# Side-chain replacements in a minibinder against an Acidobacteriota four helix bundle protein

The surface this binder covers is helical, with a patch of aromatic and aliphatic side chains bordered by arginines, glutamates and glutamines. It belongs to a four helix bundle protein from unclassified Acidobacteriota, and the binder is a 69-residue miniprotein.

Target sequence: MASTKPRDLRERTFLFARDIVAFCMAMSRTAGAQRQIAGQLLRAGTSVGANAEEAKASFGRRDFAYRNAVVLREARESKFWLRLIRACGLADPNAVEPLLAEANELVGIYTATVRTAKEPAPQGPPSGEQKRNRATGSSDPDGK

Starting binder sequence: MSDEEAAAEALRVLLEGPDAVPDPDVLREFVRALLEDPERMLEVLDGSSLSPEERRRGRRLIEEIIRER

Predicted complex (target, then binder):
Amino acid sequence: MASTKPRDLRERTFLFARDIVAFCMAMSRTAGAQRQIAGQLLRAGTSVGANAEEAKASFGRRDFAYRNAVVLREARESKFWLRLIRACGLADPNAVEPLLAEANELVGIYTATVRTAKEPAPQGPPSGEQKRNRATGSSDPDGK
Amino acid sequence: MSDEEAAAEALRVLLEGPDAVPDPDVLREFVRALLEDPERMLEVLDGSSLSPEERRRGRRLIEEIIRER
Repeated sequence: MASTKPRDLRERTFLFARDIVAFCMAMSRTAGAQRQIAGQLLRAGTSVGANAEEAKASFGRRDFAYRNAVVLREARESKFWLRLIRACGLADPNAVEPLLAEANELVGIYTATVRTAKEPAPQGPPSGEQKRNRATGSSDPDGK
Repeated sequence: MSDEEAAAEALRVLLEGPDAVPDPDVLREFVRALLEDPERMLEVLDGSSLSPEERRRGRRLIEEIIRER
């Protein structure tokens, strides 16, 4: 069997979501904290996959940064829940550790991606007043 | 151990802390308190010495628990 992780982030995040689903279904069989925490992890982990699919379809630098920031947020939340599950002994460590390792790697990847996407344009000084539109009022829409 | 002590220790370690983790029984008590009274956990978070980023992340997590209730 291939031991290497997929190079394509799209496939990698989909496989993460798949593995999160299987893990959460198993954990949910135990009522109480296990079921409740599994629900939270399920939402966050599947959102990593779903938003990573949306991020690859981005329509510009601002849209790309926004969509990847959502993936990053969900990956960090997934990591939090997995760390809590491990720390509290709420699931088999052999099931938790691979997921936690992958969540941690995804956080690193998307941290760098978001940082790069938010850097100012490298071109010389703008000739116009573009910054004012961005600085006022409510948040921008999804960047479409 | 008090809910406040458990919450502060657990949140710091789990959000941005090192690989060391507290006693599992302390963390289980924290989990019970968090799921049963997440509004109190927001108060603990706000009174903590966590960084602004850590508090924002913790707040989002707790607010999602409240939303799902």

At the start, helices 1, 2 and 4 of the binder gather around the target's Phe80, Trp81 and Leu84. Each candidate makes one or more replacements in the baseline, meaning the best design so far, and is compared with it. All structures and binding effects here are computed, and it would take experiments to confirm them.

## Candidate 1: R67W

Arg67, on binder helix 4, sits near the target's Arg43, which is also positively charged. With tryptophan in its place, the design is far less likely to bind, by the model, and the baseline stays.

No reliable arrangement of the complex emerges, so there are no new contacts to inspect. Any benefit from removing the repulsion is perhaps outweighed by placing a bulky ring at a polar edge.

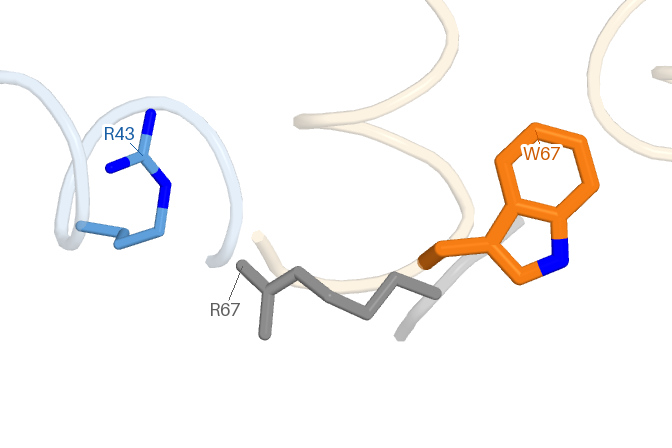
R67W overlaid on the baseline pose, with the old side chain in gray, the new one in orange and the target's Arg43 in blue. The close-ups each come from a single predicted structure, whose polar contacts are dashed; the discussion ignores those that don't recur across predictions.

## Candidate 2: A33V

The binder's Ala33, on helix 2, has no consistent contact with the target. Changed to valine, it scores about level with the baseline, and the replacement is not kept.

Valine makes no lasting contact either, which probably explains the tolerance. The binder's Phe30 gains a contact with the target's Phe80, without evident benefit.

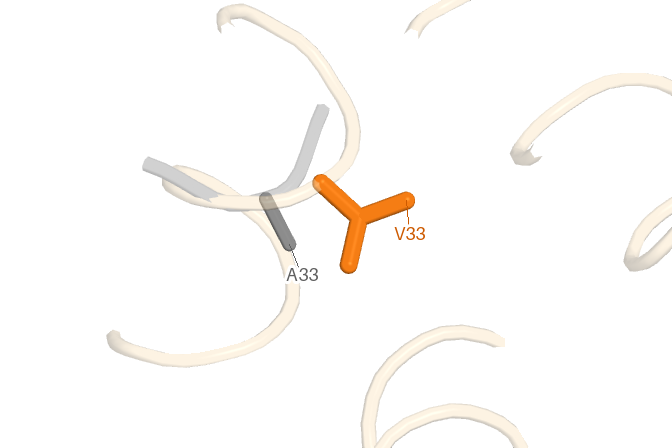
A33V on the binder, with no target residue near enough to draw.

## Candidate 3: V13A/F30L/E53R

The binder's Val13 makes a backbone hydrogen bond to the target's Arg83, its Phe30 rests on the target's Leu84, and its Glu53 forms a salt bridge with the target's Arg76. Replacing all three is predicted to impair binding severely.

The model cannot place this candidate with confidence. E53R would turn an attraction into a repulsion, while the other replacements shrink hydrophobic side chains. Any of these could contribute, and their effects cannot be separated.

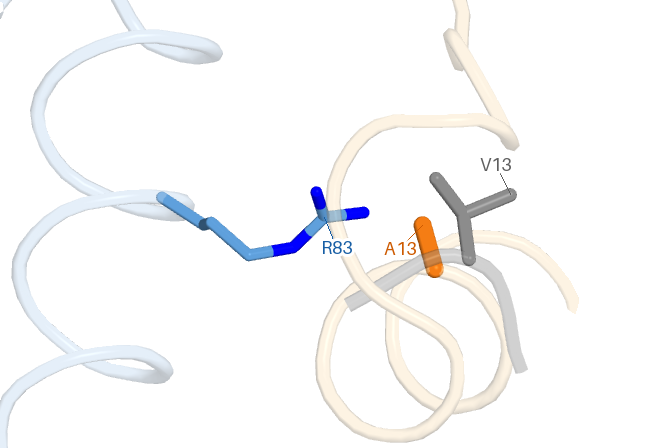
V13A overlaid on the baseline pose, beside the target's Arg83.

## Candidate 4: E16P/L27Y/L61M

Glu16 of binder helix 1 pairs with the target's Arg76, and Leu27 of helix 2 lies against the target's Ala87 and Cys88. The binder's Leu61 covers the target's Glu77, Phe80 and Trp81. The candidate scores far below the baseline and is dropped.

Its position on the target is uncertain. Proline removes a salt bridge and may distort helix 1, tyrosine may be too large for its site, and methionine may fit less snugly. None is tested alone.

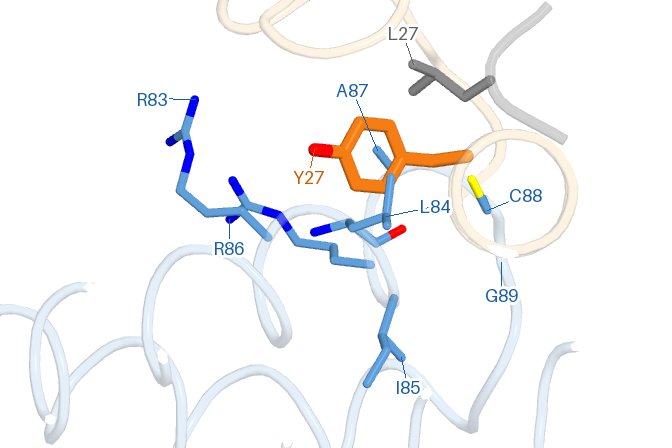
L27Y overlaid on the baseline pose, with the target's Arg83 through Gly89, including Ala87 and Cys88.

## Candidate 5: E53V/I65Y/R67W

These replacements all fall on binder helix 4, where Glu53 pairs with the target's Arg76, Ile65 touches the target's Gln40 and Trp81, and Arg67 neighbours the target's Arg43. By the model, the result is much less likely to bind.

No dependable complex is predicted. R67W is already damaging alone and could be enough here, so this candidate says little about the other two replacements.

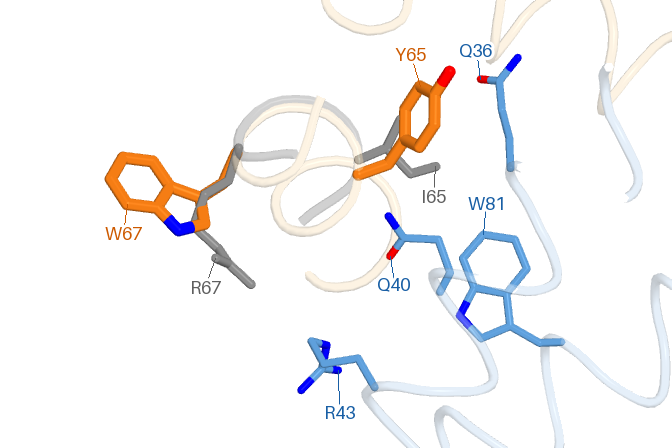
I65Y and R67W overlaid on the baseline pose, with the target's Gln36, Gln40, Arg43 and Trp81.

## Candidate 6: P18W

Pro18 lies in the loop after binder helix 1 and only grazes the target's Arg83. Tryptophan here scores far below the starting design, which remains the baseline.

The model finds no convincing placement, and so slight a contact does not explain the loss. Proline restricts the backbone, so its role may be to hold the loop in shape.

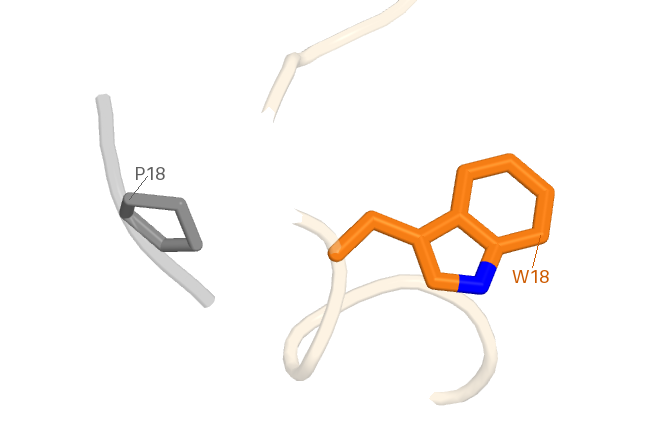
P18W overlaid on the baseline pose, with no target residue close enough to show.

## Candidate 7: S49D/L61I/E68Y

Ser49 sits in a binder loop with no regular target contact. On helix 4, Leu61 meets the target's Glu77, Phe80 and Trp81, and Glu68 brushes the target's Gln40. Together the replacements are predicted to improve binding, and all three pass into the new baseline.

Asp49 still makes no regular contact. Ile61 sits on the target's Phe80 and Trp81, while Tyr68 now lies against the target's Arg43. Isoleucine branches closer to the backbone than leucine and may fit the aromatic patch better, and a tyrosine ring can pair favorably with arginine's flat, charged end. This candidate alone cannot divide the credit.

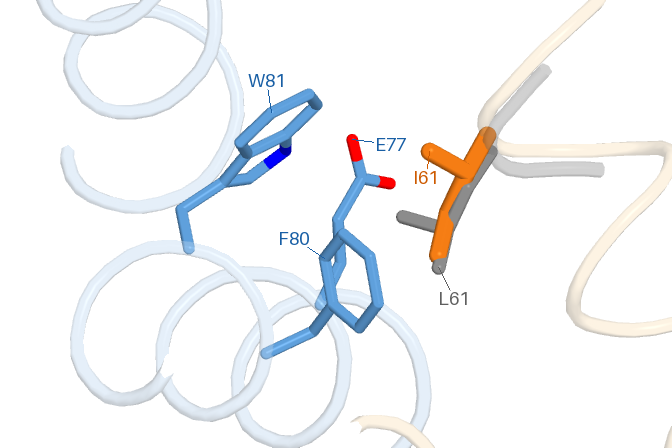
L61I beside the target's Glu77, Phe80 and Trp81.

## Candidate 8: L14P/D19N/L27I

Leu14 of binder helix 1 nestles among the target's Phe80, Arg83 and Leu84, and its backbone hydrogen-bonds to that arginine. The binder's Asp19 lightly touches the same arginine, and its Leu27 meets the target's Ala87 and Cys88. The combination is predicted to impair binding greatly and is discarded.

No trustworthy pose results. Proline is a natural suspect, since it disrupts helices and offers less hydrophobic surface than leucine, but the other replacements may share the blame.

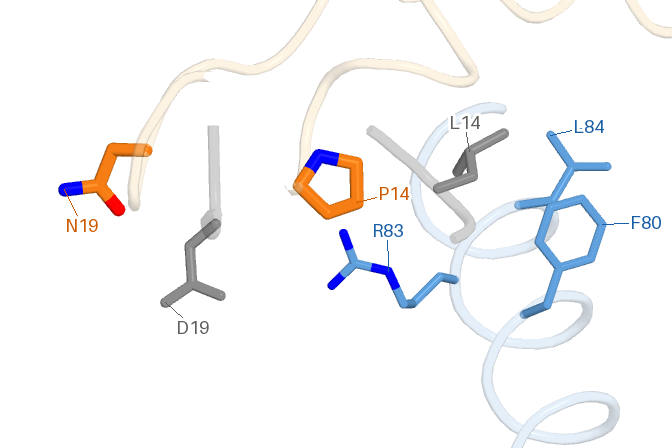
L14P and D19N overlaid on the baseline pose, with the target's Phe80, Arg83 and Leu84.

## Candidate 9: Y68W

The binder's Tyr68, which rests against the target's Arg43, becomes tryptophan. This scores below the baseline, so tyrosine stays.

Trp68 only skims the target's Gln40 and Arg43. Being aromatic is apparently not enough, and the larger ring may be unable to settle against the arginine.

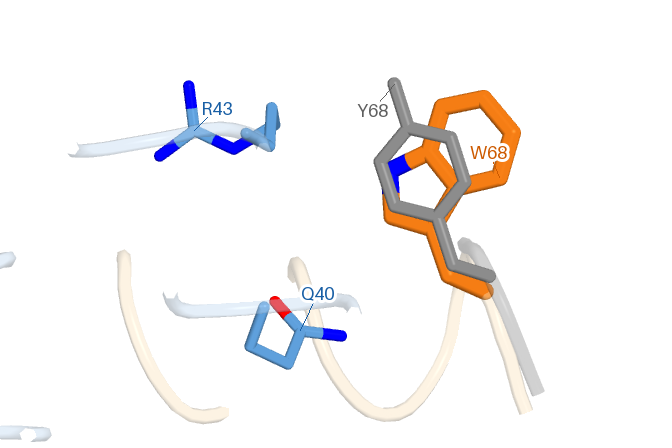
Y68W near the target's Gln40 and Arg43.

## Candidate 10: L14Q

Glutamine replaces the binder's Leu14, which contacts the target's Phe80, Arg83 and Leu84. The model rates this candidate far less likely to bind than the baseline.

It yields no well-defined complex. Glutamine is close to leucine in size but ends in a polar amide, which suggests that this site needs a hydrophobic side chain.

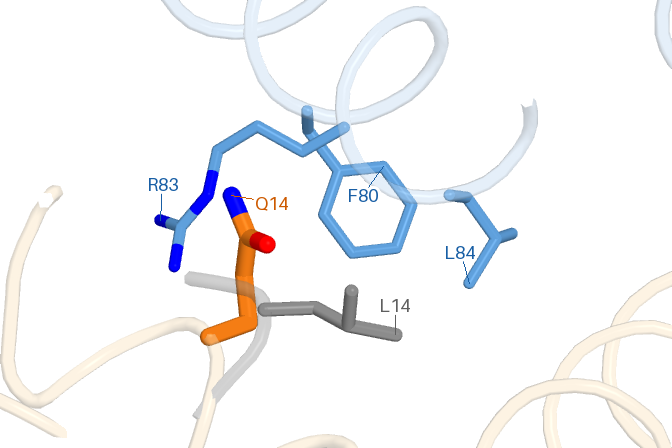
L14Q with the target's Phe80, Arg83 and Leu84.

## Candidate 11: I65S

Ile65, on binder helix 4, leans on the target's Gln40 and Trp81. Serine in its place is predicted to impair binding sharply, and isoleucine is retained.

Again the binder cannot be placed reliably. A small polar side chain probably leaves the target's Trp81 poorly covered, and serine also favors helices less.

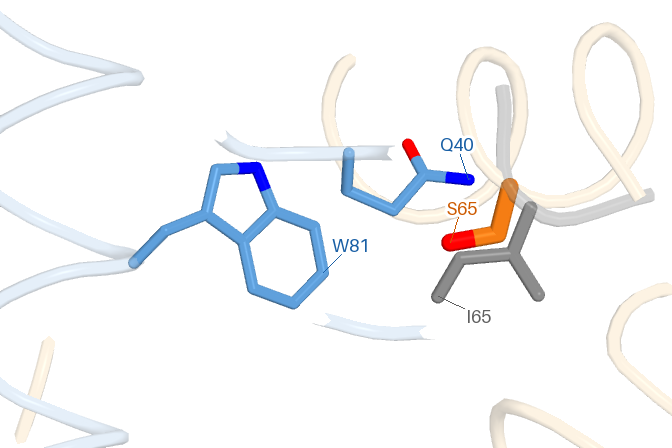
I65S with the target's Gln40 and Trp81.

## Candidate 12: L14F/L27F/E53Q

The binder's Leu14 touches the target's Phe80, Arg83 and Leu84, and its Leu27 touches the target's Ala87 and Cys88. Its Glu53 has only marginal contact with the target's Arg76 in this baseline. The candidate scores far lower and is set aside.

With no credible pose, the cause is unclear. Two added rings might crowd neighbouring parts of the interface, or the lost negative charge might matter. A joint result does not condemn each replacement.

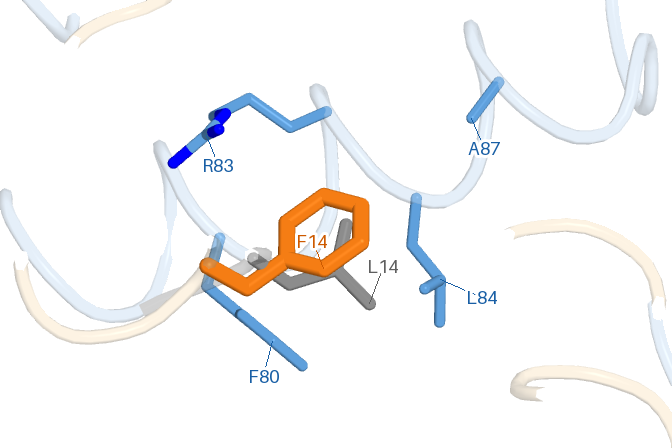
L14F with the target's Phe80, Arg83, Leu84 and Ala87.

## Candidate 13: E64D

Glu64, on binder helix 4, forms a salt bridge with the target's Arg43 and lies near the target's negatively charged Glu77. Shortening it to aspartate makes the design more likely to bind, by the model, and this becomes the baseline.

Asp64 keeps the salt bridge and now presses against the target's Glu77, with the target's Glu74 also close. Those like charges mean the contacts do not readily explain the gain. Possibly the shorter side chain gives up less freedom when it pairs with the arginine.

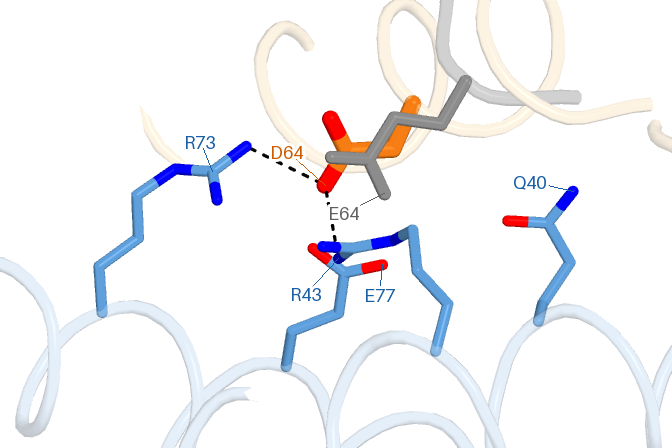
E64D among the target's Gln40, Arg43, Arg73 and Glu77.

## Candidate 14: Y68Q

The binder's Tyr68, still against the target's Arg43, becomes glutamine. The replacement is predicted to impair binding and is not carried forward.

Gln68 both touches the arginine and hydrogen-bonds to it. An exposed hydrogen bond competes with water, so it may be worth less than the broad face of a tyrosine ring.

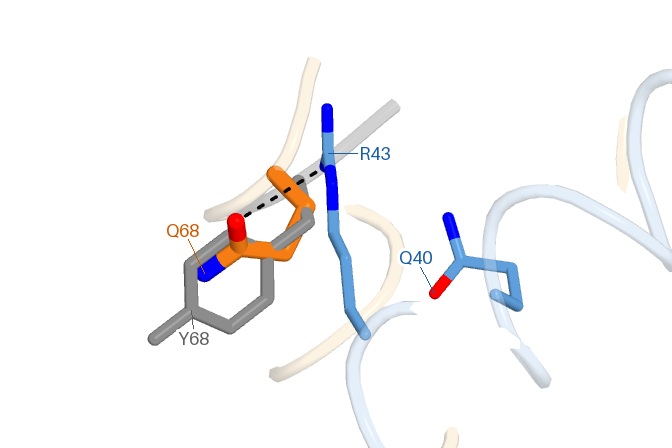
Y68Q near the target's Gln40 and Arg43.

## Candidate 15: I61L

The binder's Ile61, seated on the target's Phe80 and Trp81, reverts to leucine. This scores far below the baseline, which keeps isoleucine.

Leu61 reaches both aromatic residues and the target's Glu77 as well, so lost contacts do not account for the drop. Side-chain shape is a likelier cause. The reversal suggests that L61I contributes to the gain in candidate 7, although this comparison has Asp64 nearby on the binder.

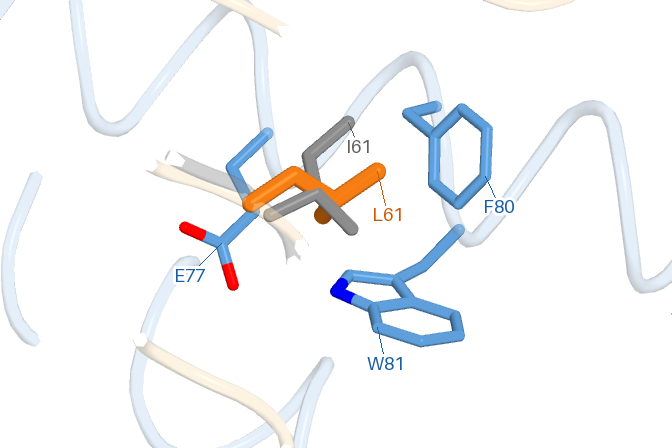
I61L beside the target's Glu77, Phe80 and Trp81.

## Candidate 16: L14F

Phenylalanine replaces the binder's Leu14, which lies on the target's Phe80, Arg83 and Leu84, this time with no other change. The candidate scores above the baseline and takes its place.

Phe14 preserves those contacts and the backbone hydrogen bond, and extends to the target's Ala87. The binder's Leu34 also gains contact with the target's Phe80. The larger hydrophobic side chain appears to fill the site more fully. The loss in candidate 12 therefore probably involves L27F, E53Q or their combination with Phe14, though the baselines also differ at position 64.

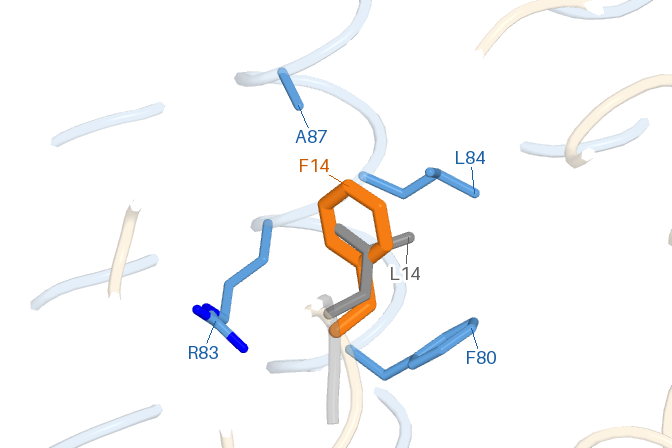
L14F among the target's Phe80, Arg83, Leu84 and Ala87.

## The resulting design

Candidate 16 is the best design overall, carrying L14F/S49D/L61I/E64D/E68Y. It scores far above the start, and its interface is predicted with confidence.

Final binder sequence: MSDEEAAAEALRVFLEGPDAVPDPDVLREFVRALLEDPERMLEVLDGSDLSPEERRRGRRIIEDIIRYR

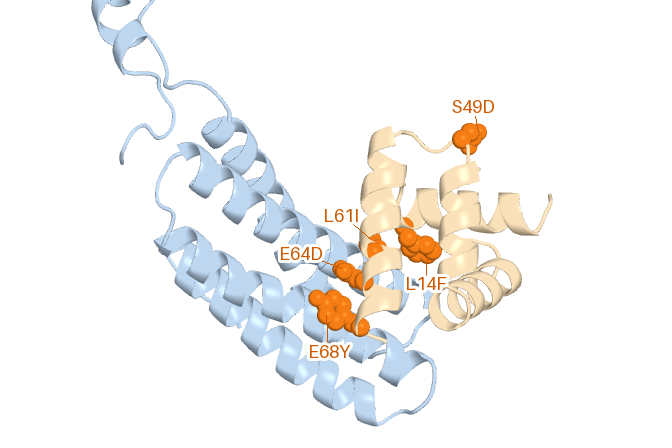
The final complex, with the target in pale blue, the binder in pale orange and the side chains that differ from the start as orange spheres.

## What this target wants from a binder

The predictions favor closely fitted hydrophobic side chains over the target's Phe80, Trp81 and Leu84. Single replacements support phenylalanine over leucine at binder position 14, isoleucine over leucine at 61, and isoleucine over serine at 65. The binder's Leu15, Leu27, Phe30, Val31, Leu34 and Leu35 complete the modelled hydrophobic face, though none is tested alone.

Around that face, the favored design engages the target's arginines. Aspartate at binder position 64 and tyrosine at 68 are the preferred partners for the target's Arg43. The binder's Glu53 pairs with the target's Arg76, and its Asp19 with the target's Arg83 and Arg86. The backbone at binder positions 13, 14, 17 and 18 also hydrogen-bonds to the target's Arg83.

The predictions argue against polar side chains at binder positions 14 and 65, leucine at 61, tryptophan at 18 or 67, and tryptophan or glutamine at 68. They favor added bulk where it fits the target's surface, as with phenylalanine at 14.